# A nanobody against UPF0212 protein FQU85_11945

The target is UPF0212 protein FQU85_11945 from Halobacteria, possibly one domain of it: MDRRVVLEAAVPVYDVDTADEAVRIAIAKTGDSLNPDLNYVDIGPATRECPNCGEPENAAFVAADEGLVALELELTVYNVERDEHAARIARSELGRHLADVPLAVLDVADA

The starting nanobody, numbered sequentially along its chain: DVQLVESGGGLVNPGGSLRLSCAASGRTFSTYAMGWFRQAPGKEREFVVAIRSDGIIYDAVSLEGRFTISRDNAKNTVYLQINSLRPEDTAVYYCASGPSQLIIALVVPEQYDYWGQGTLVTVSS

Predicted complex (target, then binder):
Amino acid sequence: MDRRVVLEAAVPVYDVDTADEAVRIAIAKTGDSLNPDLNYVDIGPATRECPNCGEPENAAFVAADEGLVALELELTVYNVERDEHAARIARSELGRHLADVPLAVLDVADA
Amino acid sequence: DVQLVESGGGLVNPGGSLRLSCAASGRTFSTYAMGWFRQAPGKEREFVVAIRSDGIIYDAVSLEGRFTISRDNAKNTVYLQINSLRPEDTAVYYCASGPSQLIIALVVPEQYDYWGQGTLVTVSS
């Protein structure tokens, strides 16, 4: 059974001035880190509402030429029996390519 | 007002294990995100691991899963289990608490409202 796994990552970027710039650079940096081994991972800015107020949350903090960007990563894990196994595989594969980047599995569903 | 008190630090041998505790008082523990940071001598405070109020855990991948967070809402306490201790893990470990559940807030010390005093972990070389 194939499983779709969604993760959230906090990706640091440097030499950026705006949130929009930080997001673009974070997506590019992440894509470069995953290529070519994980070139099938979908990468985009995280889209979340604040759990306390319902307002859209910012995908990036920018201060002093540095940024921290929340990215949403999505991939399919093939031929797995359980959601927990799919989550562990996805977390491990992405973690090997994204050193020092905090990750969390947000969702696992049938692909 | 939230007060956080860390405990459990000490001197340990390489390869050993240690469990730190962070007791919270003052406010409900269950609605806050909790995080652990560490600061080695001469270095900046470093994110280790955090747990959201819904139980989702974010950790620094460079620490190779050796650091495990858990929370006990009945005791208003969060724990940090440190396994396979290495000399480079020597640091003051800090517990922190804040209302934000965003990953980019959880990994930034400035986004946490409350901090403990720290507990020293020394791993012999």

Every structure and outcome here is computed rather than measured.

## CDR2 and CDR3

What happens to affinity when R52K, Y58G, I103S and I104L enter the starting binder, our first reference?

Prediction: it falls, and no reliable binding mode emerges. Binder Y58 hydrogen-bonds to target E8, while I103 and I104 cover a largely nonpolar patch around target A10 and A70. Glycine and serine plausibly remove too much contact surface.

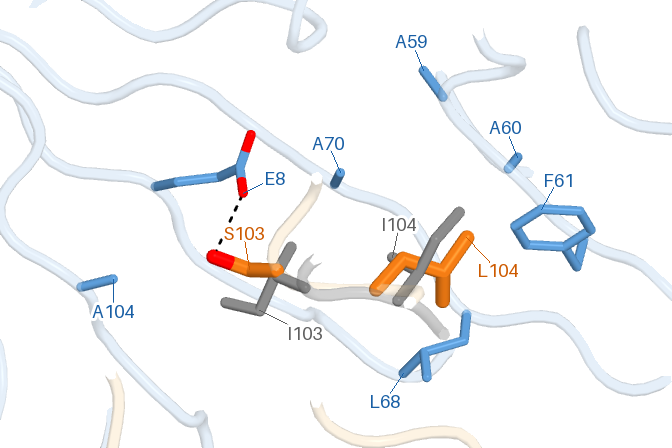
Binder I104L and I103S near target E8, F61 and A70, with old side chains gray, new ones orange and target residues blue. In every panel, a dashed line is a polar contact in that particular model; the text counts only contacts that most of the models share.

In what direction, if any, would Y58F, Q101P, L102M and V107A move binding?

Prediction: downward, with no dependable placement. Phenylalanine lacks the hydroxyl for bonding to target E8, alanine offers less to target P102, and proline constrains CDR3. Any could contribute.

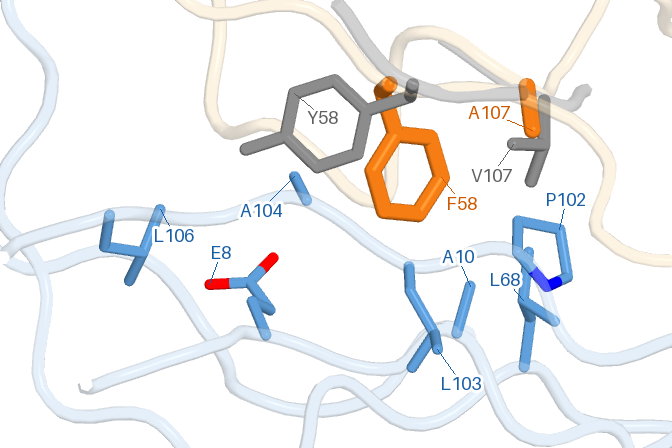
Binder Y58F and V107A near target E8, A10 and P102.

Does the L102F, I104L variant outperform the reference?

Prediction: yes, by far, and it becomes the reference. Binder L102 lay against target R48 and E57; phenylalanine meets E57, N58 and A70. L104 keeps target A60, F61, L68 and A70, a subset of isoleucine's partners. Binder D59 gains a backbone hydrogen bond with target L103. The ring may fill its site better, but neither mutation is tested alone.

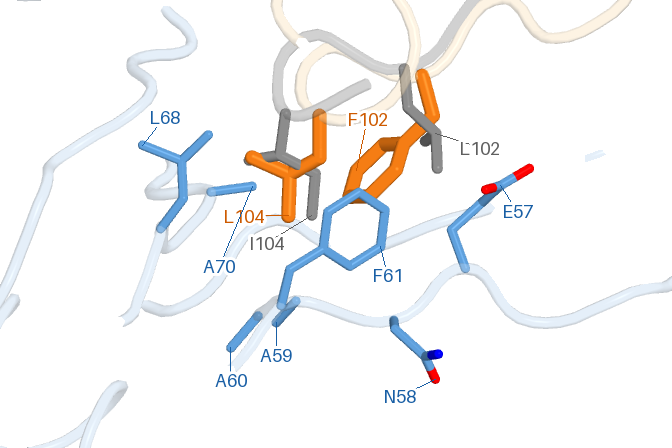
Binder I104L and L102F near target E57, N58, F61 and A70.

How does affinity respond to I56T, F102I, I103W and L104I?

Prediction: it falls sharply, and the docking becomes uncertain. Binder I56, which rests on target L106, turns more polar as the whole CDR3 tip is reshaped. Tryptophan may be too large for I103's place against target E8, A9, A10 and A70.

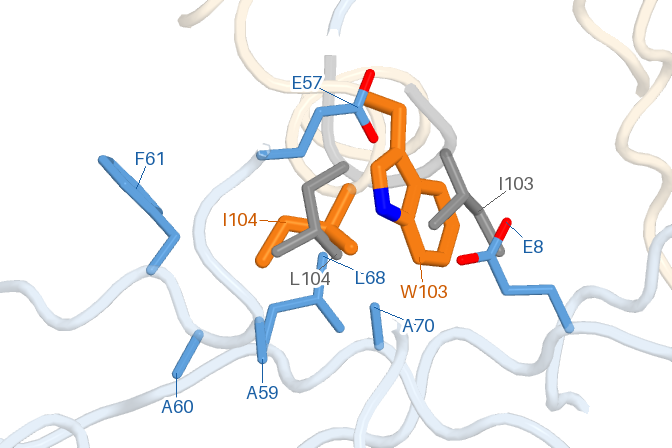
Binder L104I and I103W near target E8, F61 and A70.

Which way would R52Y, Y58D, D59K and I103M move binding?

Prediction: far downward, without a reliable complex. Charge offers a possible reason: binder position 58 brings an acid toward target E8, and position 59 swaps its salt bridge with target R91 for a like charge.

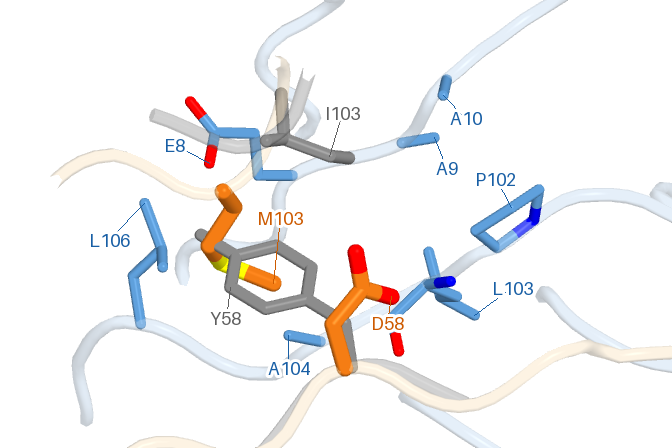
Binder I103M and Y58D, overlaid on the reference pose, near target E8, A10 and A104.

Is it correct that Y58K, S100R, F102L and L104F together outperform the reference?

Prediction: no, they fall far short, with no trustworthy placement. Binder S100 had no lasting contact, but arginine there might repel target R48. Position 102 also loses its ring, while a ring at 104 may crowd target F61 and L68.

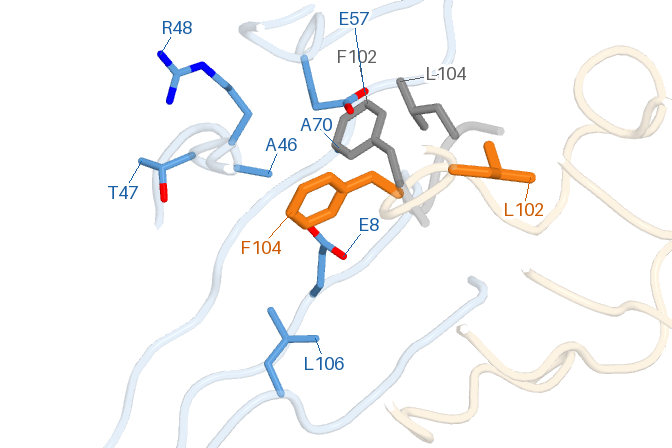
Binder L104F and F102L, overlaid on the reference pose, near target R48, E57 and A70.

## The CDR3 tip and its flanks

What happens to affinity with F102W and I103R?

Prediction: it drops steeply, leaving the binding mode unresolved. Both binder residues contacted target A70, and both grow. Arginine might reach target E8, but its charge seems ill suited to the neighbouring alanines.

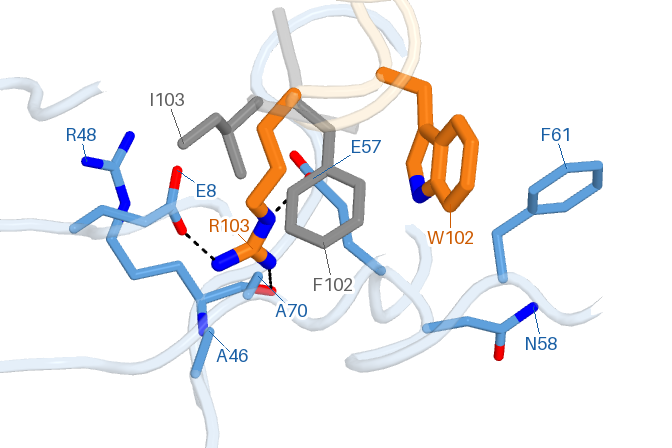
Binder I103R and F102W near target E8, E57 and A70.

Where would I103H and Q111F take binding?

Prediction: far downward, with no settled orientation. Phenylalanine could in principle suit target F61, which binder Q111 touches. Histidine, however, puts a polar ring where isoleucine met target alanines, perhaps the greater cost.

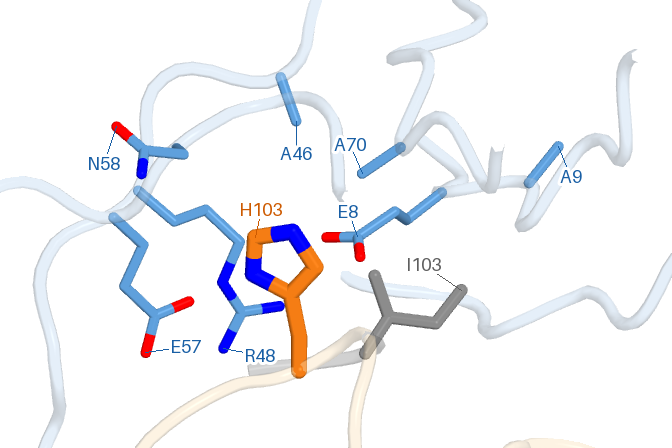
Binder I103H near target E8, A9 and A70.

Does the Y58W, L104W variant beat the reference?

Prediction: no, it does far worse and cannot be placed reliably. Binder Y58 lay against target E8 and A104, and L104 against target A60, F61, L68 and A70. Tryptophan may overfill either site.

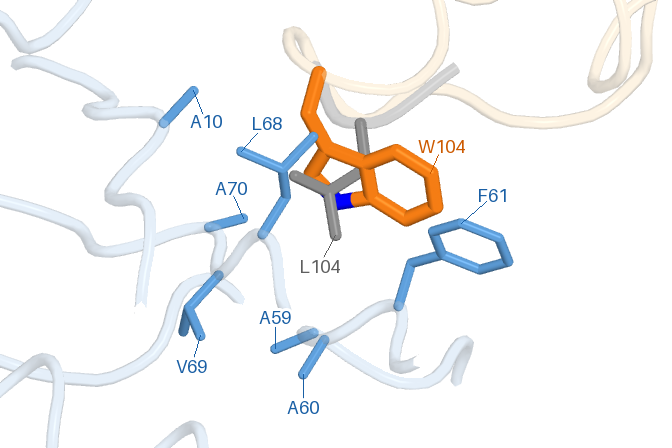
Binder L104W near target A60, F61, L68 and A70.

What becomes of affinity with R52Y and I103V?

Prediction: it falls heavily, and the docking is again uncertain. Binder R52 only grazed target L106, and valine is just one carbon short of isoleucine. The contacts do not explain so large a loss.

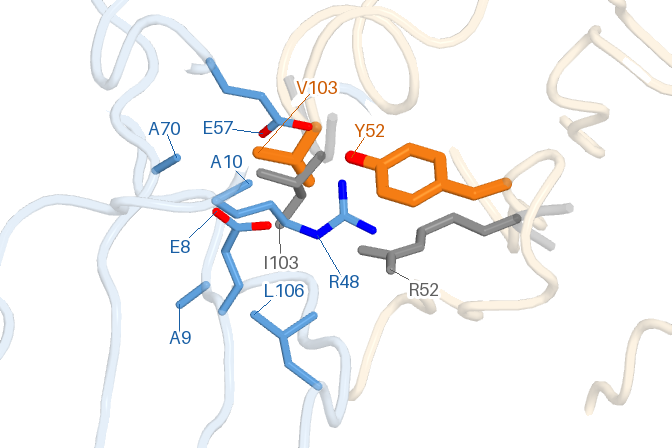
Binder I103V and R52Y near target E8, A10, R48 and L106.

## Around the target's R91 and L103

In what direction would D59G and S100D move binding?

Prediction: far downward. Binder position 59 loses both its salt bridge to target R91 and its backbone bond with target L103, while the new binder D100 only brushes target R48. Binder F102 and I103 gain contacts with target E8, but L104 and Q111 leave target F61. Glycine's flexibility may loosen the backbone pairing.

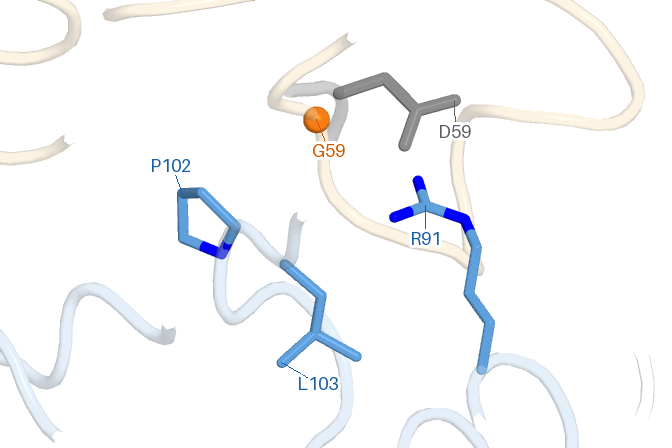
Binder D59G near target R91, P102 and L103.

## The target's A70 and E8

Do F102N and I103Y outperform the reference?

Prediction: no, they do far worse, with no dependable complex. A small polar amide replaces the ring against target E57, N58 and A70, and a bulky tyrosine replaces isoleucine beside target A9. Both plausibly spoil the nonpolar fit.

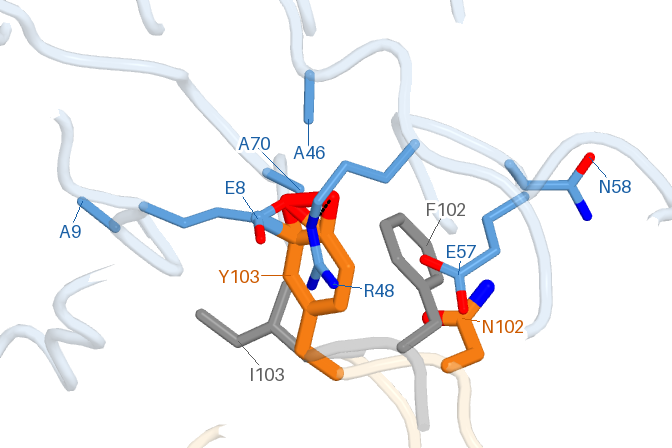
Binder I103Y and F102N near target A9, N58 and A70.

What happens to affinity when Y58N and D59T are introduced?

Prediction: it holds about steady, and the reference stays. Both positions lose their lasting contacts, including those with target E8, R91 and L103. The binder shifts, and its Y32 now meets target P51 and hydrogen-bonds to target N52, which may compensate.

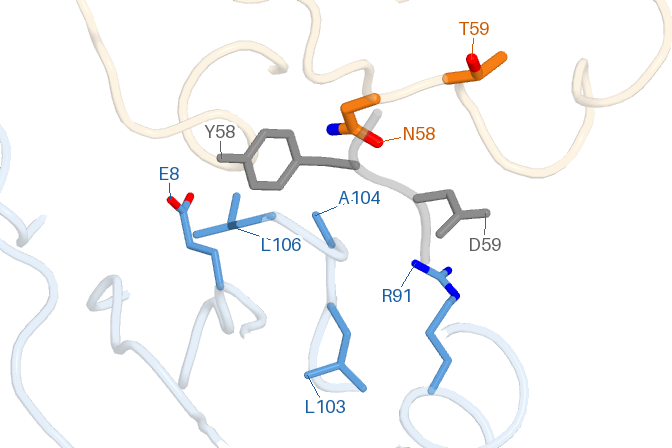
Binder Y58N and D59T near target E8, R91 and L103.

Which way would Y58A and Q111E move binding?

Prediction: far downward, without a clear binding mode. Alanine cannot reproduce tyrosine's hydrogen bond to target E8, and glutamate puts a negative charge beside target F61 on an acidic protein. Their effects cannot be separated.

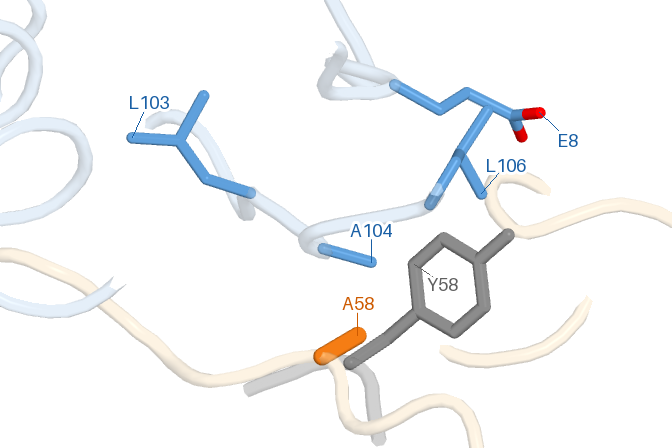
Binder Y58A near target E8, A104 and L106.

## The target's charged residues and F61

Is it correct that the D59L, Q111R variant outperforms the reference?

Prediction: correct, and both mutations carry forward. Binder L59 keeps the backbone bond with target L103, and binder E64 takes over the salt bridge to target R91. Aspartate's charge thus appears dispensable. Binder R111 only skims target F61 and L104 loses it, so the source of the gain is unclear.

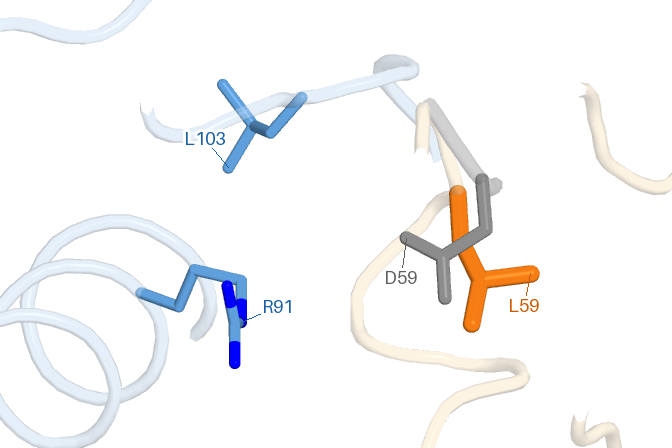
Binder D59L near target R91 and L103.

How does affinity respond to R52K, Y58V, G98D and S100D?

Prediction: it rises, giving a new reference. Binder R52 sat near the like-charged target R48; K52 instead forms a salt bridge with target E8. Binder V58 gives up tyrosine's bond to E8 and rests on target P102. Binder D100 pairs with target R48, while position 98 still has no lasting contact. Better charge matching probably helps, although R52K and S100D each appeared earlier in losing candidates, so context seems to matter.

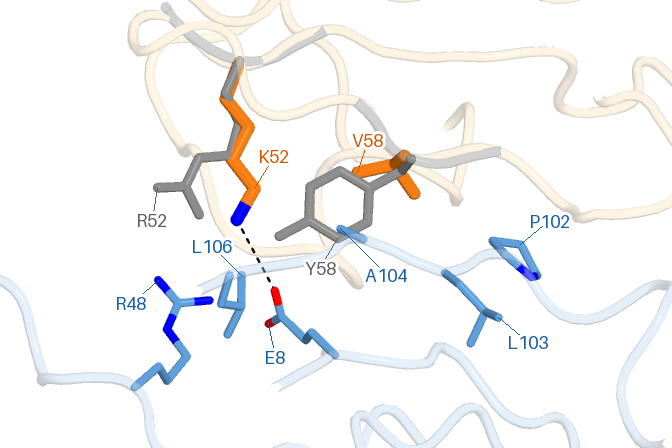
Binder Y58V and R52K near target E8, R48 and P102.

In what direction, if any, would D54N and V108T move binding?

Prediction: it stays about level, and neither is kept. Binder position 54 has no steady partner before or after. V108 rested on target F61, whereas the similarly shaped but more polar threonine only grazes target F61 and L68.

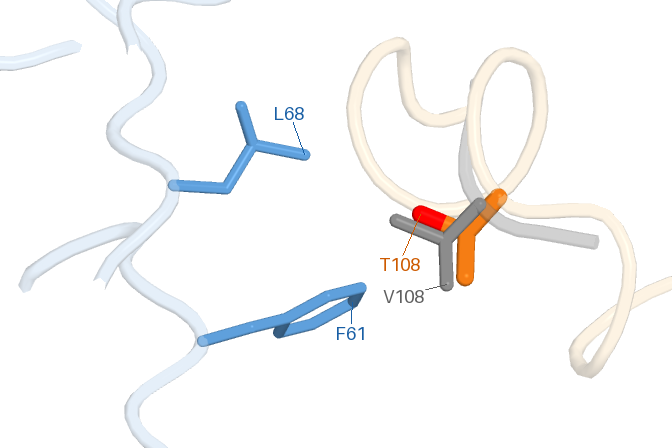
Binder V108T near target F61 and L68.

## What this target wants from a binder

The best design carries R52K, Y58V, D59L, G98D, S100D, L102F, I104L and Q111R, and is predicted to bind far better than the start: DVQLVESGGGLVNPGGSLRLSCAASGRTFSTYAMGWFRQAPGKEREFVVAIKSDGIIVLAVSLEGRFTISRDNAKNTVYLQINSLRPEDTAVYYCASDPDQFILALVVPERYDYWGQGTLVTVSS

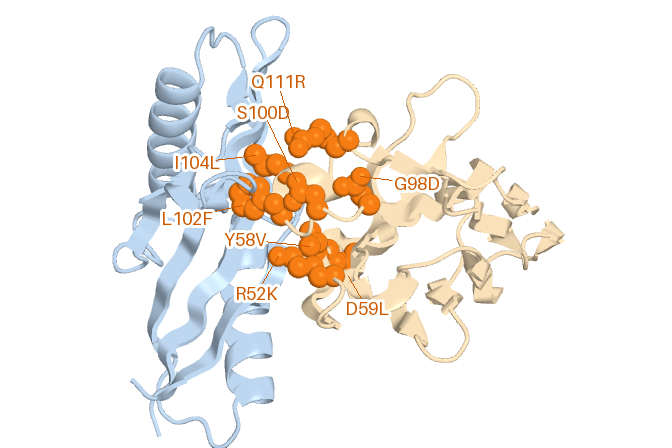
The final complex, with target pale blue, binder pale orange and side chains that differ from the start as orange spheres.

The predictions favor a hydrophobic CDR3 tip, with phenylalanine at 102, isoleucine at 103 and leucine at 104, covering target A10, A59, F61, L68 and A70. Binder V107, V108 and R111 extend this contact over target A10, P102 and F61.

Beside it, they favor backbone hydrogen bonds from binder L59 to target L103 and from binder V61 and S62 to target A99, with nonpolar F47 and V58 against target P102. Complementary charges complete the modelled interface: binder K52 with target E8, binder D100 with target R48, and binder E64 with target R91.

They disfavor replacing binder I103, putting bulky aromatics at 104, or placing glycine at 58 or 59. Every such candidate fares worse, but each carries other mutations too, so these cautions remain inferences.